Biochemist: The starting design is a 64-residue minibinder: DNEDDNVELLMKAIWVLHHTDDPEDKKILEEAIEAYKKGDYELMQKLLKKFVKRNPGFSIFFFK

Its target is a pyridoxamine 5'-phosphate oxidase family protein from a Candidatus Saccharibacteria bacterium: MTHATSLTPGTHAPLRDRQKRILGFLQEQHIGVLSTVTPDGNPHGAVVYYTIDDTFDIHILTKTGTRKYDNMVHNSHVTLTVCRSETQTTAQVTGIAAERSGRNDINQVASDIATKTRHNADDGLPPIMKLQAGTFTTFRIKPVQIRMAIYARPVPGNYDEIFDSIESFDLSAQN

Predicted starting complex, target first:
């Protein structure tokens, strides 16, 4: 009974420490599932390469004429979900996507993706590159909320604790 | 000088790197990716042609 306060879900750690842990996780991963909304209001999911900077802005590389491109142009509300099963960790970034189509934007995002992927060749399947109509572009996802959860491994007597920790913060409130 | 073509080659090289186990092929692809990061697109293309020589089935994938 006395263990209940050592690792409680929520925001008990200082904000700066929570930000460091979440940023560290998102910087170590290189792919995630981008959730977008179709013009008809339906969900759509796509595996994407992403990068994240120290302000938590996320950048993705895509092509014009794809479904995720059209969806984000129509509805800028997105969620990026990033998982690593080895550490039982899931992060979810909810934010607003805006197209950044300058040549310097495209080259920088491509270079950043190249840097990230050299560190983790075994970490699941990357997005399938297909030749499609359209040109390269990027989207900058300005985060509104980020949540990271680390799932507890089941132990006898601790069945009700699903998570080792849940950490989150709102970025829109800090602007 | 087609900047979109170089981005395409980069993304394809990254994809192939994740799916190759041969240490020499990994090294060639890693060097090609590094060349892109340095802005040496001619070297990147040269290294990818070296990879295709070793793996002819990738010729159309990289070079139309």
């Amino acid at each position: 009974m006395t263990h209940a306060t050592s690792l409680t879900p929520g925001t008990h750690a200082p904000l700066r420490d929570r930000q460091k842990r979440i940023l560290g996780f998102l910087q170590e991963q290189h792919i995630g599932v981008l959730s977008t909304v179709t013009p008809d209001g339906n969900p759509h999911g796509a595996v994407v390469y992403y990068t994240i900077d120290d302000t938590f802005d996320i950048h993705i590389l895509t092509k014009t004429g794809t479904r995720k491109y059209d969806n984000m142009v129509h509805n800028s509300h997105v969620t990026l979900t990033v998982c690593r099963s080895e550490t039982q960790t899931t992060a979810q970034v909810t934010g607003i996507a805006a197209e950044r189509s300058g040549r310097n934007d495209i080259n920088q995002v491509a270079s950043d993706i190249a840097t990230k992927t050299r560190h983790n060749a075994d970490d699941g399947l990357p997005p399938i590159m297909k030749l499609q109509a359209g040109t390269f572009t990027t989207f900058r996802i300005k985060p509104v909320q980020i949540r990271m959860a680390i799932y507890a491994r089941p132990v006898p007597g601790n069945y009700d604790e699903i998570f080792d920790s849940i950490e989150s913060f709102d970025l829109s409130a800090q602007n | 000088d087609n900047e979109d073509d170089n981005v395409e080659l980069l993304m394809k090289a990254i994809w192939v790197l994740h799916h190759t186990d041969d240490p020499e092929d990994k090294k060639i692809l890693e060097e090609a990716i590094e060349a892109y990061k340095k802005g040496d697109y001619e070297l990147m293309q040269k290294l990818l042609k070296k990879f295709v020589k070793r793996n002819p089935g990738f010729s159309i994938f990289f070079f139309k």

How does the binder sit?

Structural biologist: All structures and binding effects here are computed, not measured. The binder's first helix lays V7, L10, M11 and I14 across target L61, A110, A114, M129 and F136. Its second helix adds Y36 against target A110, and E34 and K37 near target R118.

Biochemist: Binder I14 touches target Y49, A114 and T117, and I33 touches A114. Do I to Y at position 14 and I to E at 33 damage the interface?

Structural biologist: Yes, predicted binding suffers, and no reliable pose emerges. Bulk or charge may fit poorly around A114.

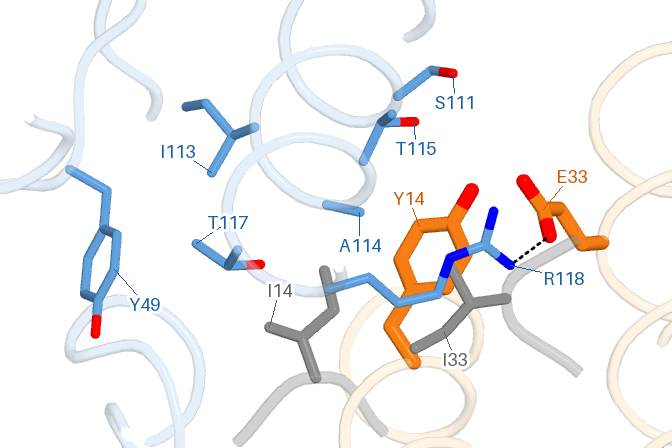
I to Y at 14 and I to E at 33 near A114, with old side chains gray, new ones orange and target residues blue. Here and below, any dashes link polar atoms that lie close in one sampled model; the discussion ignores those that don't recur across predictions.

Biochemist: Do E to L at position 3 and E to D at 30 improve or worsen binding? E3 salt-bridges target R103; E30 has no steady partner.

Structural biologist: They improve predicted binding, making this the running best. L3 rests against target R103 and I106, and D30 salt-bridges R118. Either could explain the gain.

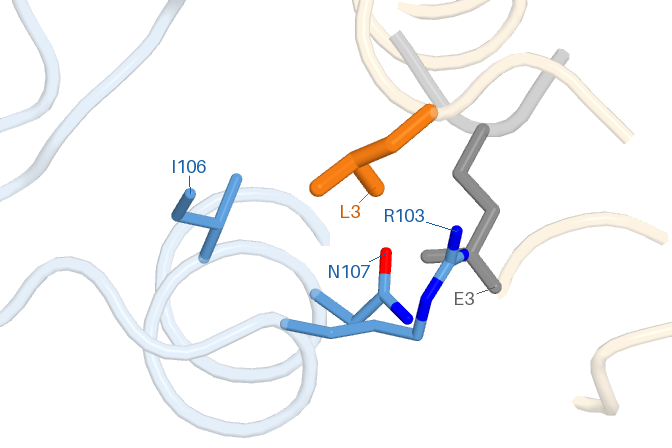
E to L at 3, beside target R103 and I106.

Biochemist: L10 touches target A110 and A114, and W15 touches P127. How does the variant with L to Y at position 10 and W to Y at 15 compare?

Structural biologist: It is predicted to bind far more weakly, with no dependable pose. Tyrosine may crowd the alanines or cover the proline less well.

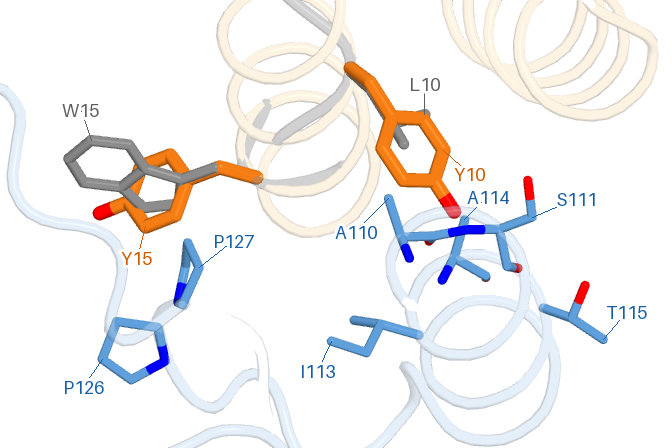
L to Y at 10 and W to Y at 15, overlaid on the earlier pose near target A110 and P127.

Biochemist: Does binding rise after M to V at position 11 and K to M at 12? M11 contacts target L61, A110 and M129; K12 grazes M129 and L131.

Structural biologist: No, predicted binding falls sharply, leaving the placement uncertain. Short, branched valine may lack methionine's reach.

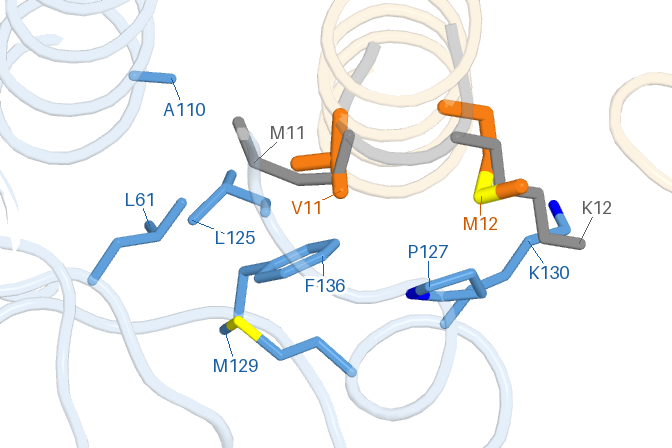
M to V at 11 and K to M at 12, near target L61 and M129.

Biochemist: Would L to D at position 3 and K to Q at 37 beat the running best? L3 touches target R103 and I106; K37 touches S111 and hydrogen-bonds to T115.

Structural biologist: Probably not; they are predicted to be about even, so neither edit stays. D3 salt-bridges target R103, and Q37 hydrogen-bonds to T115, R118 and the S111 backbone. Polar contacts may offset lost packing.

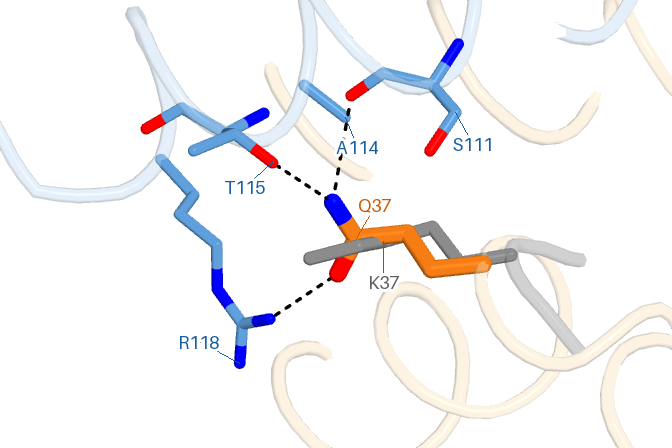
K to Q at 37, beside target S111, T115 and R118.

Biochemist: Do M to A at position 11 and L to Y at 17 hurt? M11 reaches target L61 and M129; L17 brushes R118.

Structural biologist: Yes, modelled binding suffers badly, without a trustworthy pose. Alanine probably leaves a hydrophobic gap, though the tyrosine may contribute.

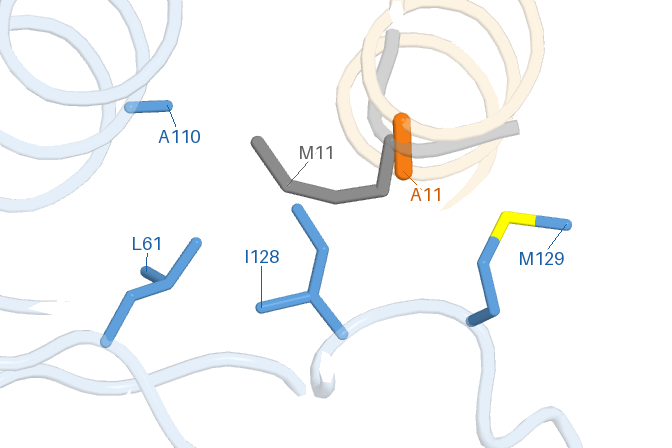
M to A at 11, near target L61 and M129.

Biochemist: Y36 hydrogen-bonds to target N107 and touches A110, while K37 meets S111 and T115. Do Y to L at position 36 and K to Y at 37 help or harm?

Structural biologist: They greatly worsen predicted binding, and the pose is unresolved. Leucine's inability to keep that hydrogen bond may matter.

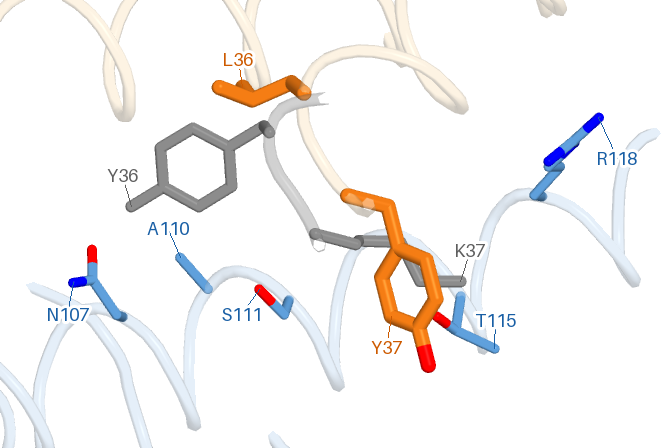
Y to L at 36 and K to Y at 37, near target N107 and T115.

Biochemist: How does the variant with V to I at position 7, Y to Q at 36 and F to V at 61 bind? V7 touches target F136, Y36 meets N107 and A110, and F61 has no steady contact.

Structural biologist: More weakly than the running best, by prediction. With no credible pose, contacts cannot explain why.

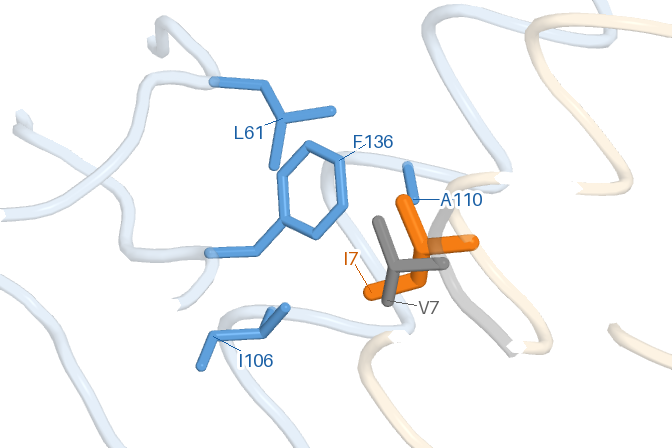
V to I at 7, near target I106 and F136.

Biochemist: Does binding rise with L to Q at position 10, I to R at 33 and K to L at 37? L10 covers target A110 and A114, I33 grazes A114, and K37 meets S111 and T115.

Structural biologist: No, computed binding drops steeply, with no settled pose. Polar groups may be poorly tolerated over the alanines.

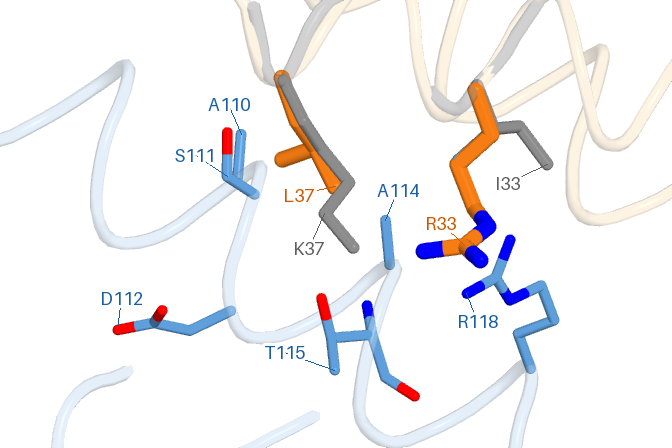
I to R at 33 and K to L at 37, overlaid on the earlier pose near target A114 and R118.

Biochemist: D30 salt-bridges target R118, and Y41, in the binder's third helix, hydrogen-bonds to target N107. Would D to L at position 30 and Y to A at 41 beat the running best?

Structural biologist: Probably not; the variant is predicted to fall short. Neither new residue holds a target contact, so losing those polar links is a plausible cause.

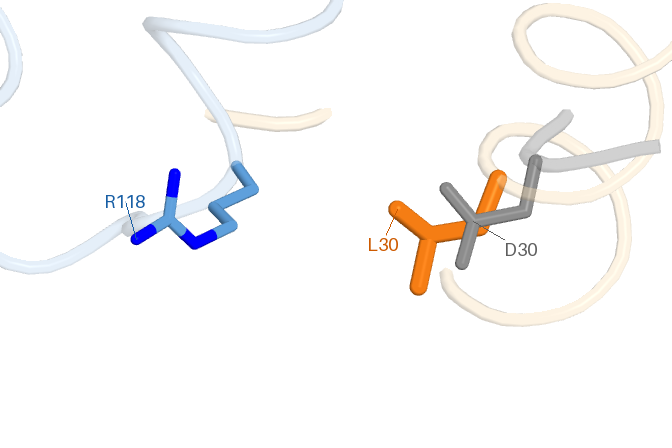
D to L at 30, with target R118.

Biochemist: Do D to N at position 4, I to L at 14 and H to R at 19 damage the interface? D4 touches target T135 and hydrogen-bonds to the F136 backbone, I14 touches A114, and H19 skims G124.

Structural biologist: No, predicted binding benefits, and this becomes the running best. N4 keeps the old contacts, R19 has no steady partner, and L14 and I33 now reach target R118. That added packing may help, though no edit is isolated.

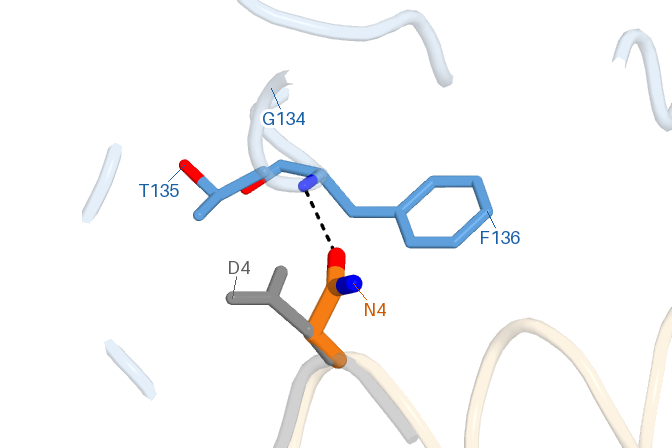
D to N at 4, beside target T135 and F136.

Biochemist: M11 now contacts target L61, A110, I113, I128 and M129; Y36 still meets N107 and A110. Do M to L at position 11 and Y to T at 36 improve or worsen binding?

Structural biologist: They worsen predicted binding greatly. L11 gains target F136 but loses A110, I113 and M129, while T36 bonds to S111 instead. Both seem too short for the original contacts.

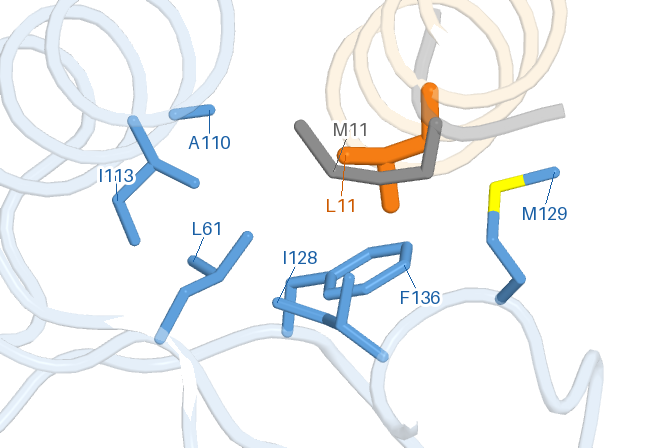
M to L at 11, among target L61, I128 and F136.

Biochemist: How do E to K at position 8, L to F at 10 and Y to Q at 41 compare? E8 lies against target M129 and F136, L10 covers the alanines, and Y41 bonds to N107.

Structural biologist: Modelled binding is far weaker, and the placement unreliable. Charge reversal, a bulky ring or a lost hydrogen bond could each contribute.

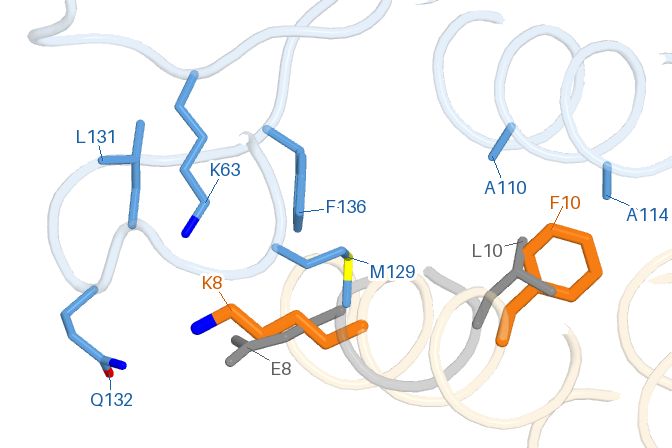
E to K at 8 and L to F at 10, near target K63, A110 and F136.

Biochemist: Does binding rise after M to Q at position 11, H to R at 18 and D to N at 30? M11 sits in its hydrophobic patch, H18 touches target A121 and L125, and D30 salt-bridges R118.

Structural biologist: No, it is predicted to fall. Q11 touches target L61, I128 and F136, R18 makes only glancing contacts, and N30 hydrogen-bonds to R118. Burying an amide or losing the charge pair probably costs something.

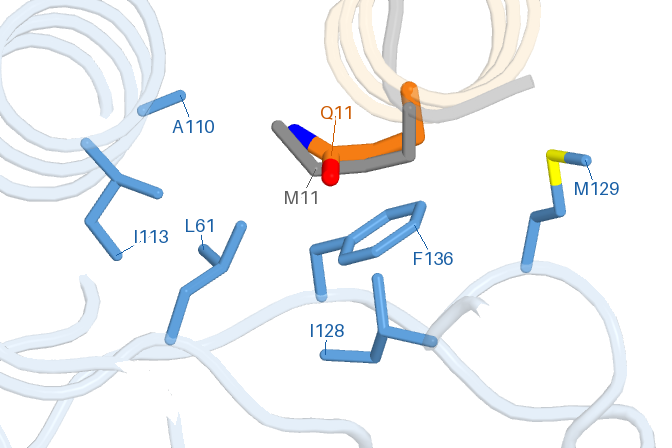
M to Q at 11, among target L61, I128 and F136.

Biochemist: Would L to W at position 10 and Y to L at 36 beat the running best? Both old residues touch target A110, with L10 also on A114 and Y36 on N107.

Structural biologist: Probably not; the prediction falls far short, with no convincing pose. Crowding at the alanines and losing the tyrosine hydroxyl are both plausible causes.

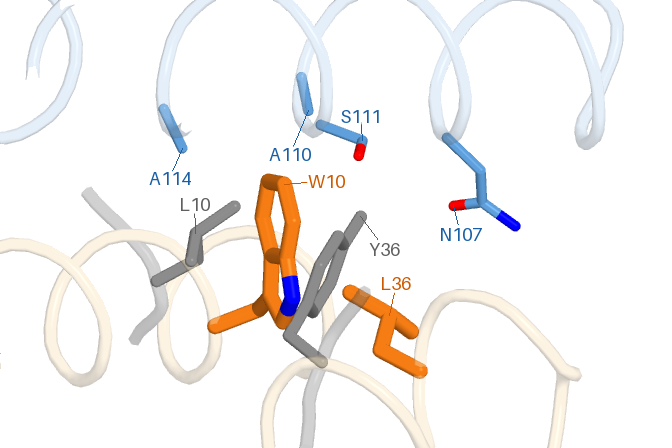
L to W at 10 and Y to L at 36, near target N107, A110 and A114.

Biochemist: Do L to D at position 3, L to F at 10 and D to E at 30 hurt? L3 meets target R103 and I106, L10 the alanines, and D30 pairs with R118.

Structural biologist: Yes, predicted binding suffers severely, and the pose is uncertain. I suspect phenylalanine, since every variant replacing L10 fares badly, though always alongside other edits.

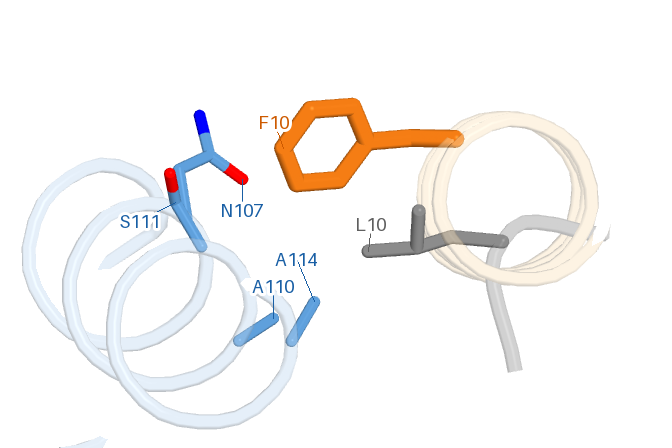
L to F at 10, near target A110 and A114.

Biochemist: K37 hydrogen-bonds to target T115 but lies near the similarly charged R118; binder F61 has no steady contact. Do K to I at position 37 and F to Y at 61 improve or worsen binding?

Structural biologist: They greatly improve predicted binding, and both stay. I37 nestles against target S111 and A114, while Y61 makes no steady contact. Replacing repulsion with packing may explain it, but Y61 could contribute. Removing the charge is no guarantee: variants with glutamine, leucine or tyrosine at 37, each carrying other edits, gain nothing.

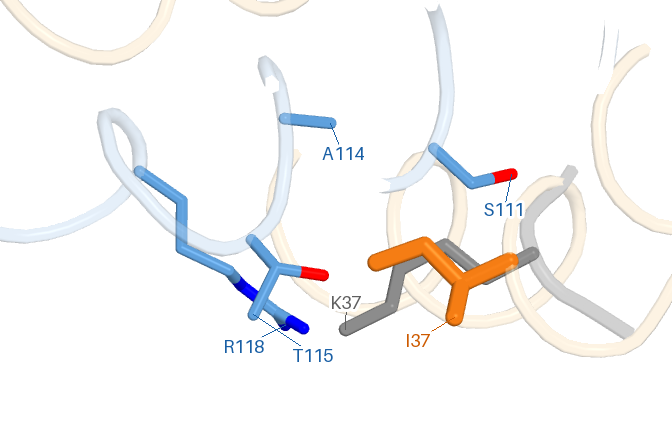
K to I at 37, beside target S111, A114 and R118.

Biochemist: Which design is best overall?

Structural biologist: That variant, with a confidently modelled interface and far better predicted binding than the start. It carries the new L3, N4, L14, R19, D30, I37 and Y61: DNLNDNVELLMKALWVLHRTDDPEDKKILDEAIEAYIKGDYELMQKLLKKFVKRNPGFSIYFFK

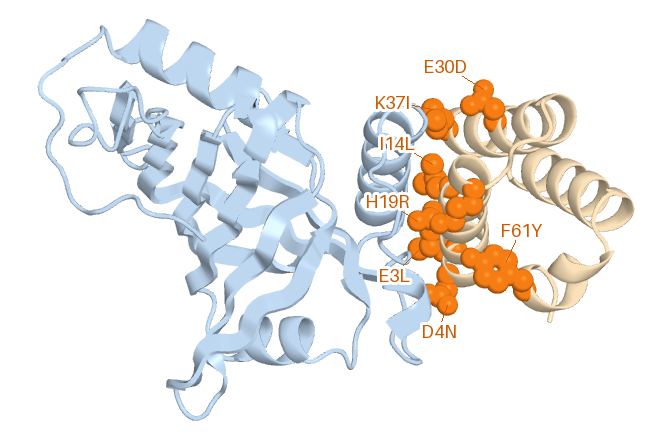
The final complex, with the target pale blue, the binder pale orange and side chains differing from the start as orange spheres.

Biochemist: What does this target want from a binder?

Structural biologist: Edits come in groups, so individual preferences are inferred. The predictions favor a hydrophobic center: flexible methionine at binder position 11 reaching target L61 and M129, with leucines at 10 and 14 and isoleucine at 37 around target A114. They favor acidic residues at 30 and 34 facing target R118, tyrosines at 36 and 41 bonding to target N107, and a small polar residue at 4 for the target's F136 backbone. They argue against aromatic or polar residues at 10, shorter or polar ones at 11, charge at 33, and losing tyrosine at 36.